Nanobody substitutions against a DUF1987 domain-containing protein

The binder covered a patch formed by two helices, a loop and the strand that follows it, on a DUF1987 domain-containing protein from a Bacteroidales bacterium. Acidic side chains lay there beside small hydrophobic spots and accessible backbone. All structures and binding changes here were computed, and none was measured.

Target sequence: MKRKAPVSKDLIIEATRTTLGVEYLYSKGVLRLLGDSYPENAADFFQPLLQWVNEYVRVPHEQTTVEFRVKYFNTSSSRYIFQIMEILHVFEAQGNTVQVVWRSQGQDDDMLETWRELMDELEMVYTVESE

Starting nanobody: QVQLVESGGGLVQAGGSLRLSCAASGFTYPIHLTHWYRQAPGKEREWVAAITGRKIEAHYADSVKGRFTISRDNAKNTVYLQMNSLKPEDTAVYYCNVAFNDDGDRQKDYWGQGTQVTVSS

A model of the two together, with the target as the first chain:
Amino acid sequence: MKRKAPVSKDLIIEATRTTLGVEYLYSKGVLRLLGDSYPENAADFFQPLLQWVNEYVRVPHEQTTVEFRVKYFNTSSSRYIFQIMEILHVFEAQGNTVQVVWRSQGQDDDMLETWRELMDELEMVYTVESE
Amino acid sequence: QVQLVESGGGLVQAGGSLRLSCAASGFTYPIHLTHWYRQAPGKEREWVAAITGRKIEAHYADSVKGRFTISRDNAKNTVYLQMNSLKPEDTAVYYCNVAFNDDGDRQKDYWGQGTQVTVSS
Repeated sequence: MKRKAPVSKDLIIEATRTTLGVEYLYSKGVLRLLGDSYPENAADFFQPLLQWVNEYVRVPHEQTTVEFRVKYFNTSSSRYIFQIMEILHVFEAQGNTVQVVWRSQGQDDDMLETWRELMDELEMVYTVESE
Repeated sequence: QVQLVESGGGLVQAGGSLRLSCAASGFTYPIHLTHWYRQAPGKEREWVAAITGRKIEAHYADSVKGRFTISRDNAKNTVYLQMNSLKPEDTAVYYCNVAFNDDGDRQKDYWGQGTQVTVSS
């Protein structure tokens, strides 16, 4: 299998009907999740994201923006989202600027409340914005 | 009205100690993180230390590890920075910064006015 051309530290995964789109942009410090998440195998989907984030936080970054444009996520997904955000909370507490944004898409109020509960448990500061 | 007031700065000989305080008042929401920053004249602001709200986990910049200790007294809503073995390069205005969410789900942060620390050789 032929490898892609230029070296990139980015993690890009196209969304499917059942799995999130991922736009983890290393040099820009943008970590974006989009769409719906009820994967058949949550570990297979999320382990690469966890691995990427663990590597990302090994060095300081001036600004990191974590953006959720998420309509739905199931219980197994929520556990992995929690783990990702736990890594970023420690990173923030080590003096790295982390902005967390939930972009409400009008029909995701139930997921927003679930997401708030995850963020509150971690003591993560966040902003909810409407689209 | 929300306020952060730093105190405890002053003039001290190298090798001496100071304890800074960051007293928070008027906050109706939980404070999640408190940071100490410092800024020397003509230099960019530098992160020094942080402490979490509920878990009470402390973190330090490499330049102050082993010399500075951050702590929290929740009853007084005050964060402290104990600074030992002070060096002339620690001379700066020290600022506290707190982060929380308001009732509109908006990230807020507030800065104190700063307190001057001067370490003479």

Numbering ran sequentially along each chain rather than by an antibody scheme. Each step altered the baseline, the best design up to that point, and substitutions always refer to the binder.

The first step evaluated D105E+R106I in CDR3, and the result was predicted to be a far looser binder than the baseline. D105 had formed a salt bridge with target R116 and paired its backbone with target V128, while R106 only grazed the target. The variant could not be placed reliably, so the cause remained unclear.

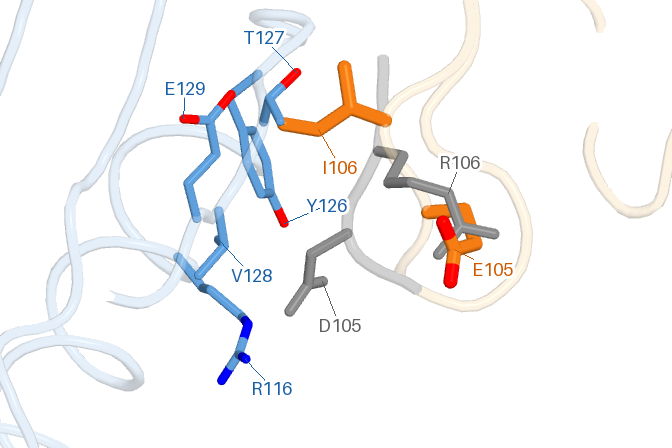
D105E+R106I overlaid on the baseline pose near target R116 and Y126 to E129, with old side chains gray, new ones orange and target residues blue. The close-ups each come from a single predicted structure, whose polar contacts are dashed; some don't hold up in repeat predictions, and the text doesn't count them.

In the model, A50Y+F100L seemed to leave affinity much lower. A50 in CDR2 had lightly touched target A93, and F100 in CDR3 had brushed target V125. No dependable pose emerged. Tyrosine may have been too bulky for the alanine's space, though the substitutions were not separated.

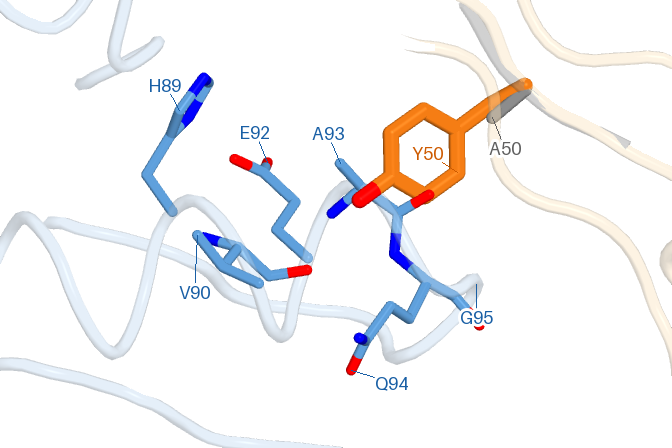
A50Y overlaid on the baseline pose near target H89, E92 and A93.

The affinity of L33F+R106K was estimated to be far below the baseline's. L33 in CDR1 had rested against target E92 and A93, where a rigid ring might fit less well. Lysine kept the charge at binder position 106, but with the pose uncertain, neither substitution could be blamed.

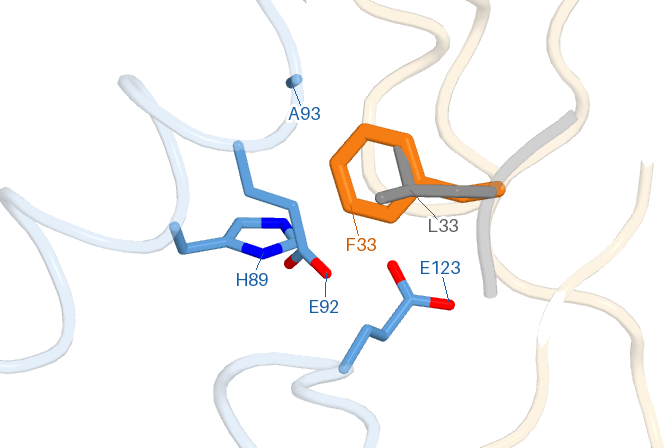
L33F overlaid on the baseline pose near target H89, E92, A93 and E123.

Predicted binding for L33M+R54Y was much worse. R54 in CDR2 had made a salt bridge with target E123 and a hydrogen bond to the backbone of target E121. Tyrosine removed that positive charge, and methionine reshaped the contact residue at binder position 33. Either could have mattered, as no trustworthy complex was obtained.

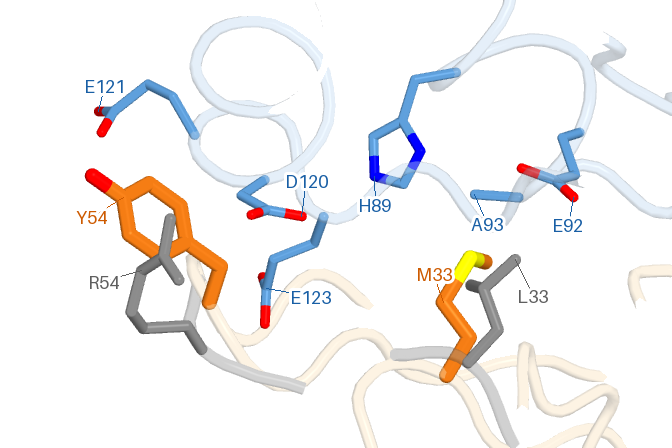
L33M+R54Y overlaid on the baseline pose near target E92, A93, E121 and E123.

H32K+K108R was modeled next and appeared to enhance binding greatly. In CDR1, K32 kept the histidine's packing on target E123 and V125, and added a salt bridge to target D120 and a hydrogen bond to the backbone of target M124. Binder H35 also gained a bond to the backbone of target E92. Position 108 made no lasting contact with either side chain, so a long cation reaching the acidic patch was the likelier explanation, although it was not tested alone. Both substitutions entered the baseline.

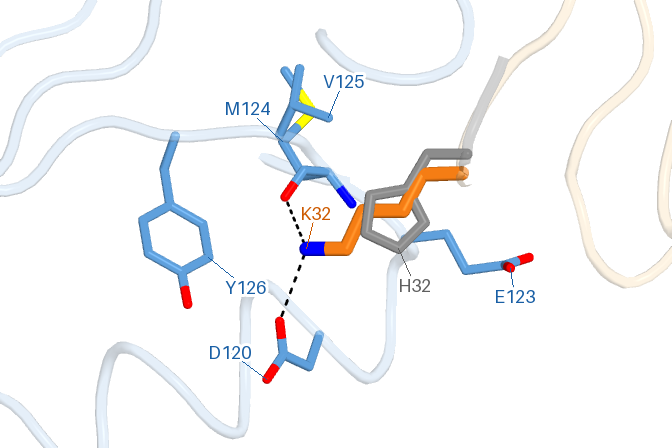
H32K beside target D120, E123, M124 and V125.

G53V+R54I in CDR2 was expected to weaken binding severely. Both new residues bonded to target E123 through their backbones, but the arginine's salt bridge and its bond to target E121 disappeared, as did the bond from binder H35. Two branched hydrophobic side chains probably suited this acidic area poorly.

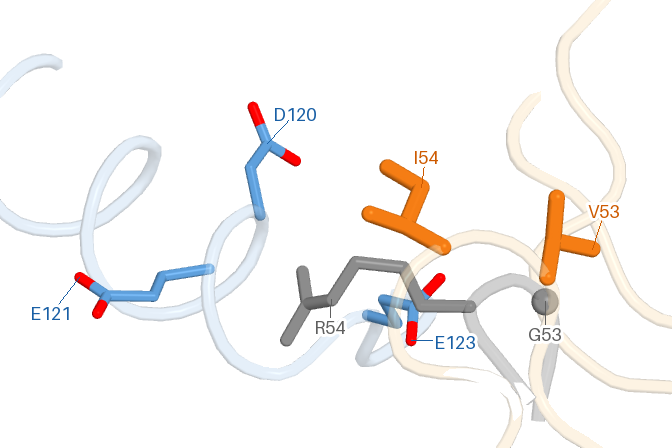
G53V+R54I beside target D120, E121 and E123.

Evaluating K32Y+F100P gave a far looser predicted binder, with no credible pose. Tyrosine could not reproduce the salt bridge from K32 to target D120, and proline may also have distorted the CDR3 backbone.

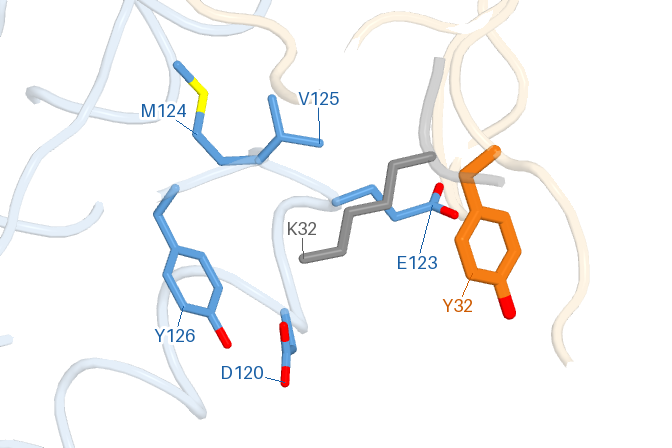
K32Y overlaid on the baseline pose near target D120 and E123 to Y126.

K32Y+D105W seemed to leave computed affinity much lower. Y32 retained only the packing on target E123. W105 preserved the backbone pairing with target V128 and lay against target R116, but could not balance its charge. Aromatic packing apparently did not compensate for the two lost salt bridges.

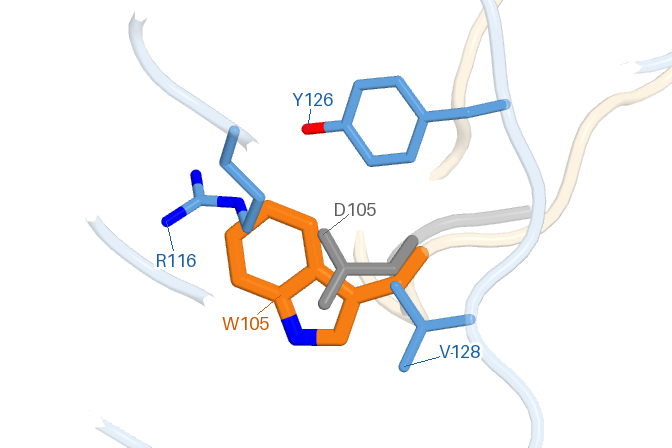
D105W beside target R116, Y126 and V128.

For P30R+K32H, estimated affinity was lower than the baseline's. R30 in CDR1 took over the salt bridge to target D120, where proline had made no stable contact. H32 still packed on the target loop but lacked the lysine's bond to the M124 backbone, and binder H35 lost its bond to target E92. Supplying the charge from a nearby position seemed an incomplete replacement.

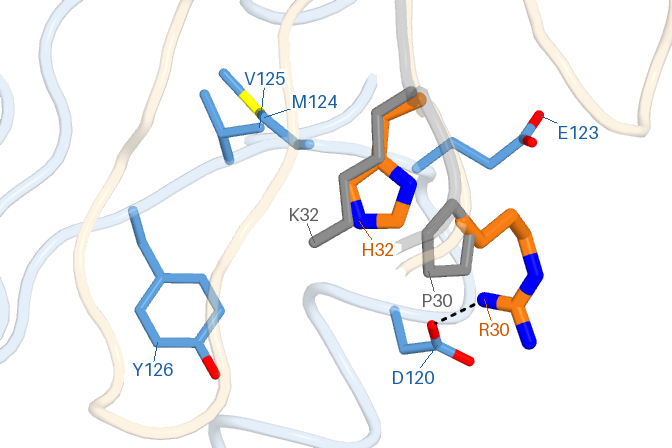
P30R+K32H beside target D120 and E123 to Y126.

Predicted binding for K32N+N101M was far worse, and the pose was unresolved. Asparagine was shorter than K32 and uncharged. In CDR3, N101 had packed on target V125 and Y126 and hydrogen-bonded to the Y126 backbone, so methionine removed a second polar group from the interface.

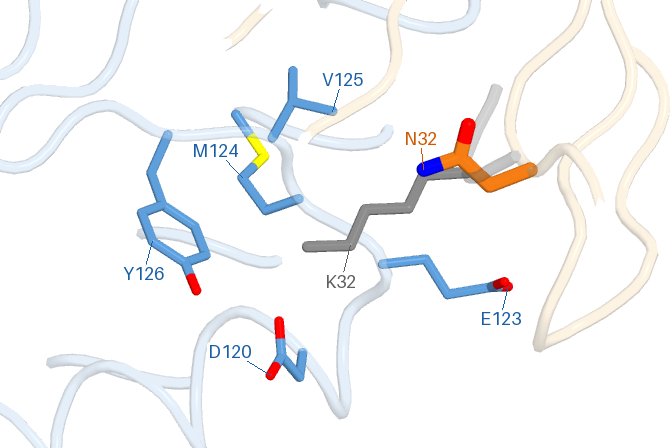
K32N overlaid on the baseline pose near target D120, E123 and M124.

When modeled, E57I+N101M appeared to impair binding heavily, again without a reliable pose. E57 in CDR2 had no persistent target contact. Suspicion therefore fell on the loss of the N101 amide, though an indirect effect of isoleucine was possible.

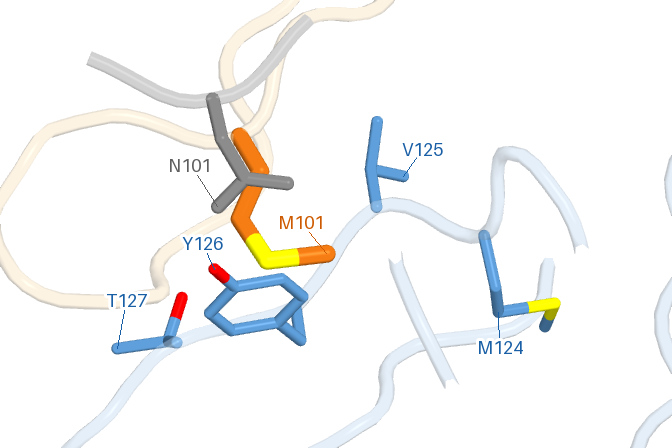
N101M overlaid on the baseline pose near target M124 to T127.

G53S+D105E was expected to improve binding. S53 made a backbone hydrogen bond to target E123, which glycine had only skimmed. E105 kept the salt bridge to target R116 and the pairing with V128, while giving up packing on Y126. Binder H35 gained a bond to the backbone of target A93, and binder Q107 to those of target V98 and V100, suggesting a better seated interface. Neither substitution could be credited alone, but glutamate at 105 was evidently acceptable here despite the first step. Both joined the baseline.

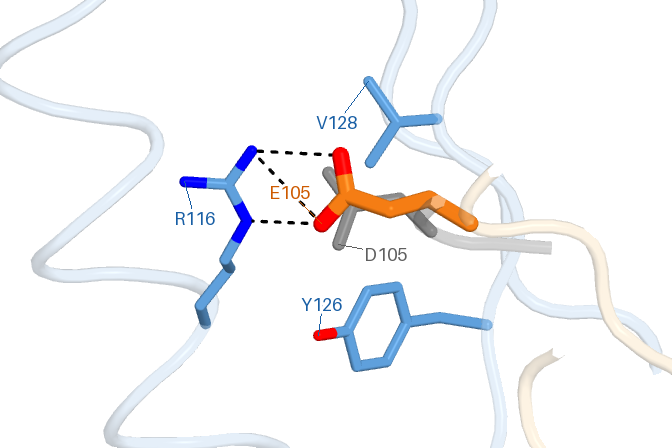
D105E beside target R116, Y126 and V128.

The pair evaluated next, G104Y+R106I in CDR3, was predicted to bind about as tightly as the baseline. Tyrosine, like glycine, hardly reached target V128. Isoleucine removed a salt bridge that R106 now made with target E129, so that bridge appeared dispensable.

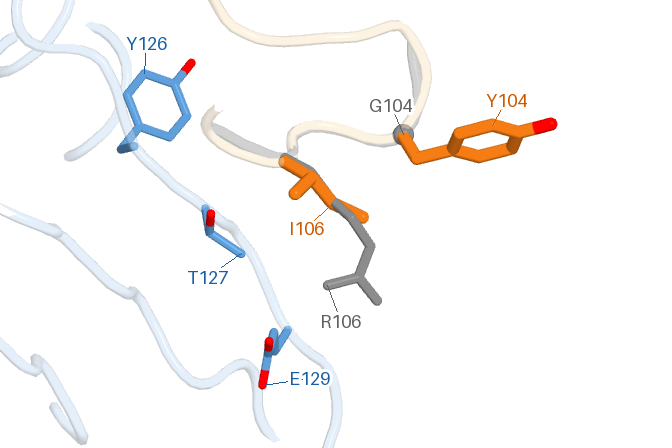
G104Y+R106I beside target Y126, T127 and E129.

K32E+R106Q seemed to leave modeled affinity far lower. E32 lost the links to target D120 and M124 and put a negative charge close to target E123, while binder H35 lost both its backbone partners. Q106 gave up the bridge to target E129, but that loss had just been tolerated, which pointed to the charge reversal.

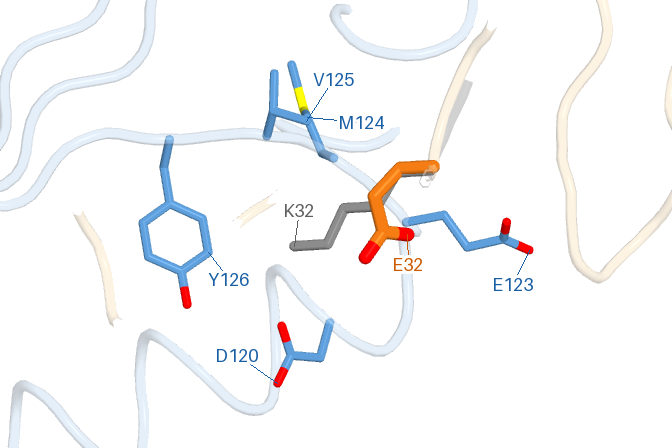
K32E beside target D120, E123 and M124.

The affinity of I56K+D109R was estimated to be close to the baseline's. Position 56 in CDR2 stayed out of regular contact. R109 in CDR3 formed a salt bridge with target E92, which the aspartate had not engaged, yet the pair brought no net benefit.

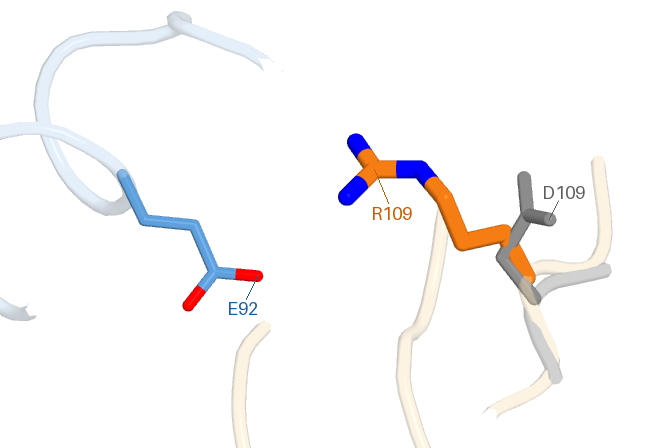
D109R beside target E92.

Predicted binding for Y29T+D109R was likewise about equal to the baseline's. Position 29 in CDR1 had no consistent contact before or after. R109 again bridged to target E92, while binder H35 traded its hydrogen bonds for packing on target A93. Those bonds thus seemed not to be essential in themselves.

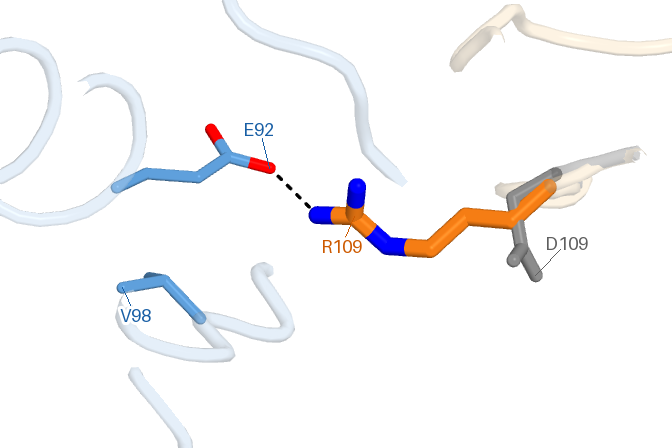
D109R beside target E92 and V98.

L33K+R54I, once modeled, appeared to impair binding sharply. K33 added a salt bridge to target E92 and a hydrogen bond to target H89, and I54 kept the arginine's contacts with target E123. However, binder H35 lost its hydrogen bonds and binder A99 no longer packed on target V125. The contacts did not clearly explain so large a drop, although burying a lysine and losing a cation near the acidic patch could both have been costly.

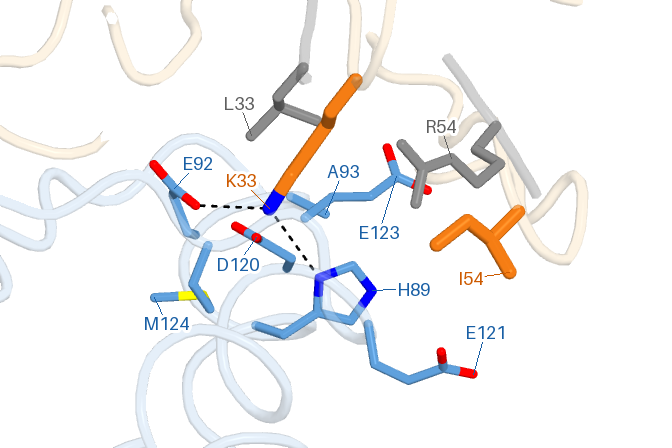
L33K+R54I beside target H89, E92, A93 and E123.

E57D+N101R was expected to weaken binding greatly, and it yielded no convincing pose. E57 had only brushed target H89. Like methionine, arginine was probably too long to reproduce the compact fit of N101 against the backbone of target Y126.

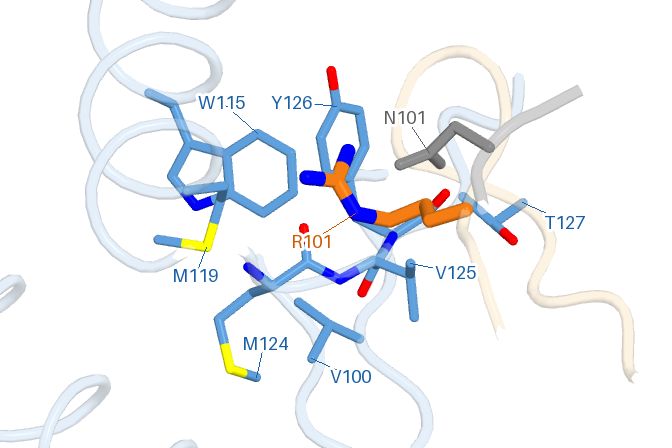
N101R overlaid on the baseline pose near target M124, V125 and Y126.

The best design overall carried H32K+G53S+D105E+K108R. It had a confidently modeled interface and was predicted to bind far better than the start.

Final nanobody: QVQLVESGGGLVQAGGSLRLSCAASGFTYPIKLTHWYRQAPGKEREWVAAITSRKIEAHYADSVKGRFTISRDNAKNTVYLQMNSLKPEDTAVYYCNVAFNDDGERQRDYWGQGTQVTVSS

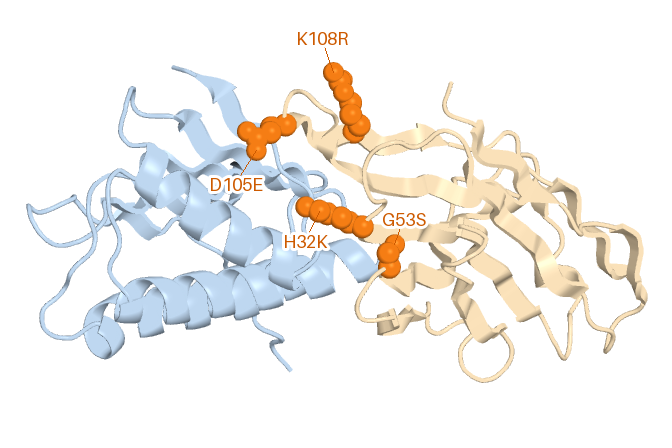
The final complex, with the target pale blue, the binder pale orange and side chains differing from the start as orange spheres.

The predictions favored a binder that matched the target's charges and hydrogen-bonded to its backbone. Lysine at binder position 32 served target D120 and M124, while a polar, basic CDR2 with S53, R54 and K55 met target E121 and E123. In CDR3, the favored arrangement had a small amide at 101, an acid at 105 facing target R116, and backbone pairing from 105 and 107 to target V128 and Y126. Leucine at 33 and alanine at 50 covered target A93.

Because substitutions came in pairs, these preferences remained inferences. The predictions disfavored variants with neutral or acidic residues at 32, uncharged bulky ones at 54, long ones at 101, aromatics at 50 or 105, or replacements for L33. Salt bridges to target E92 and E129 appeared to add little.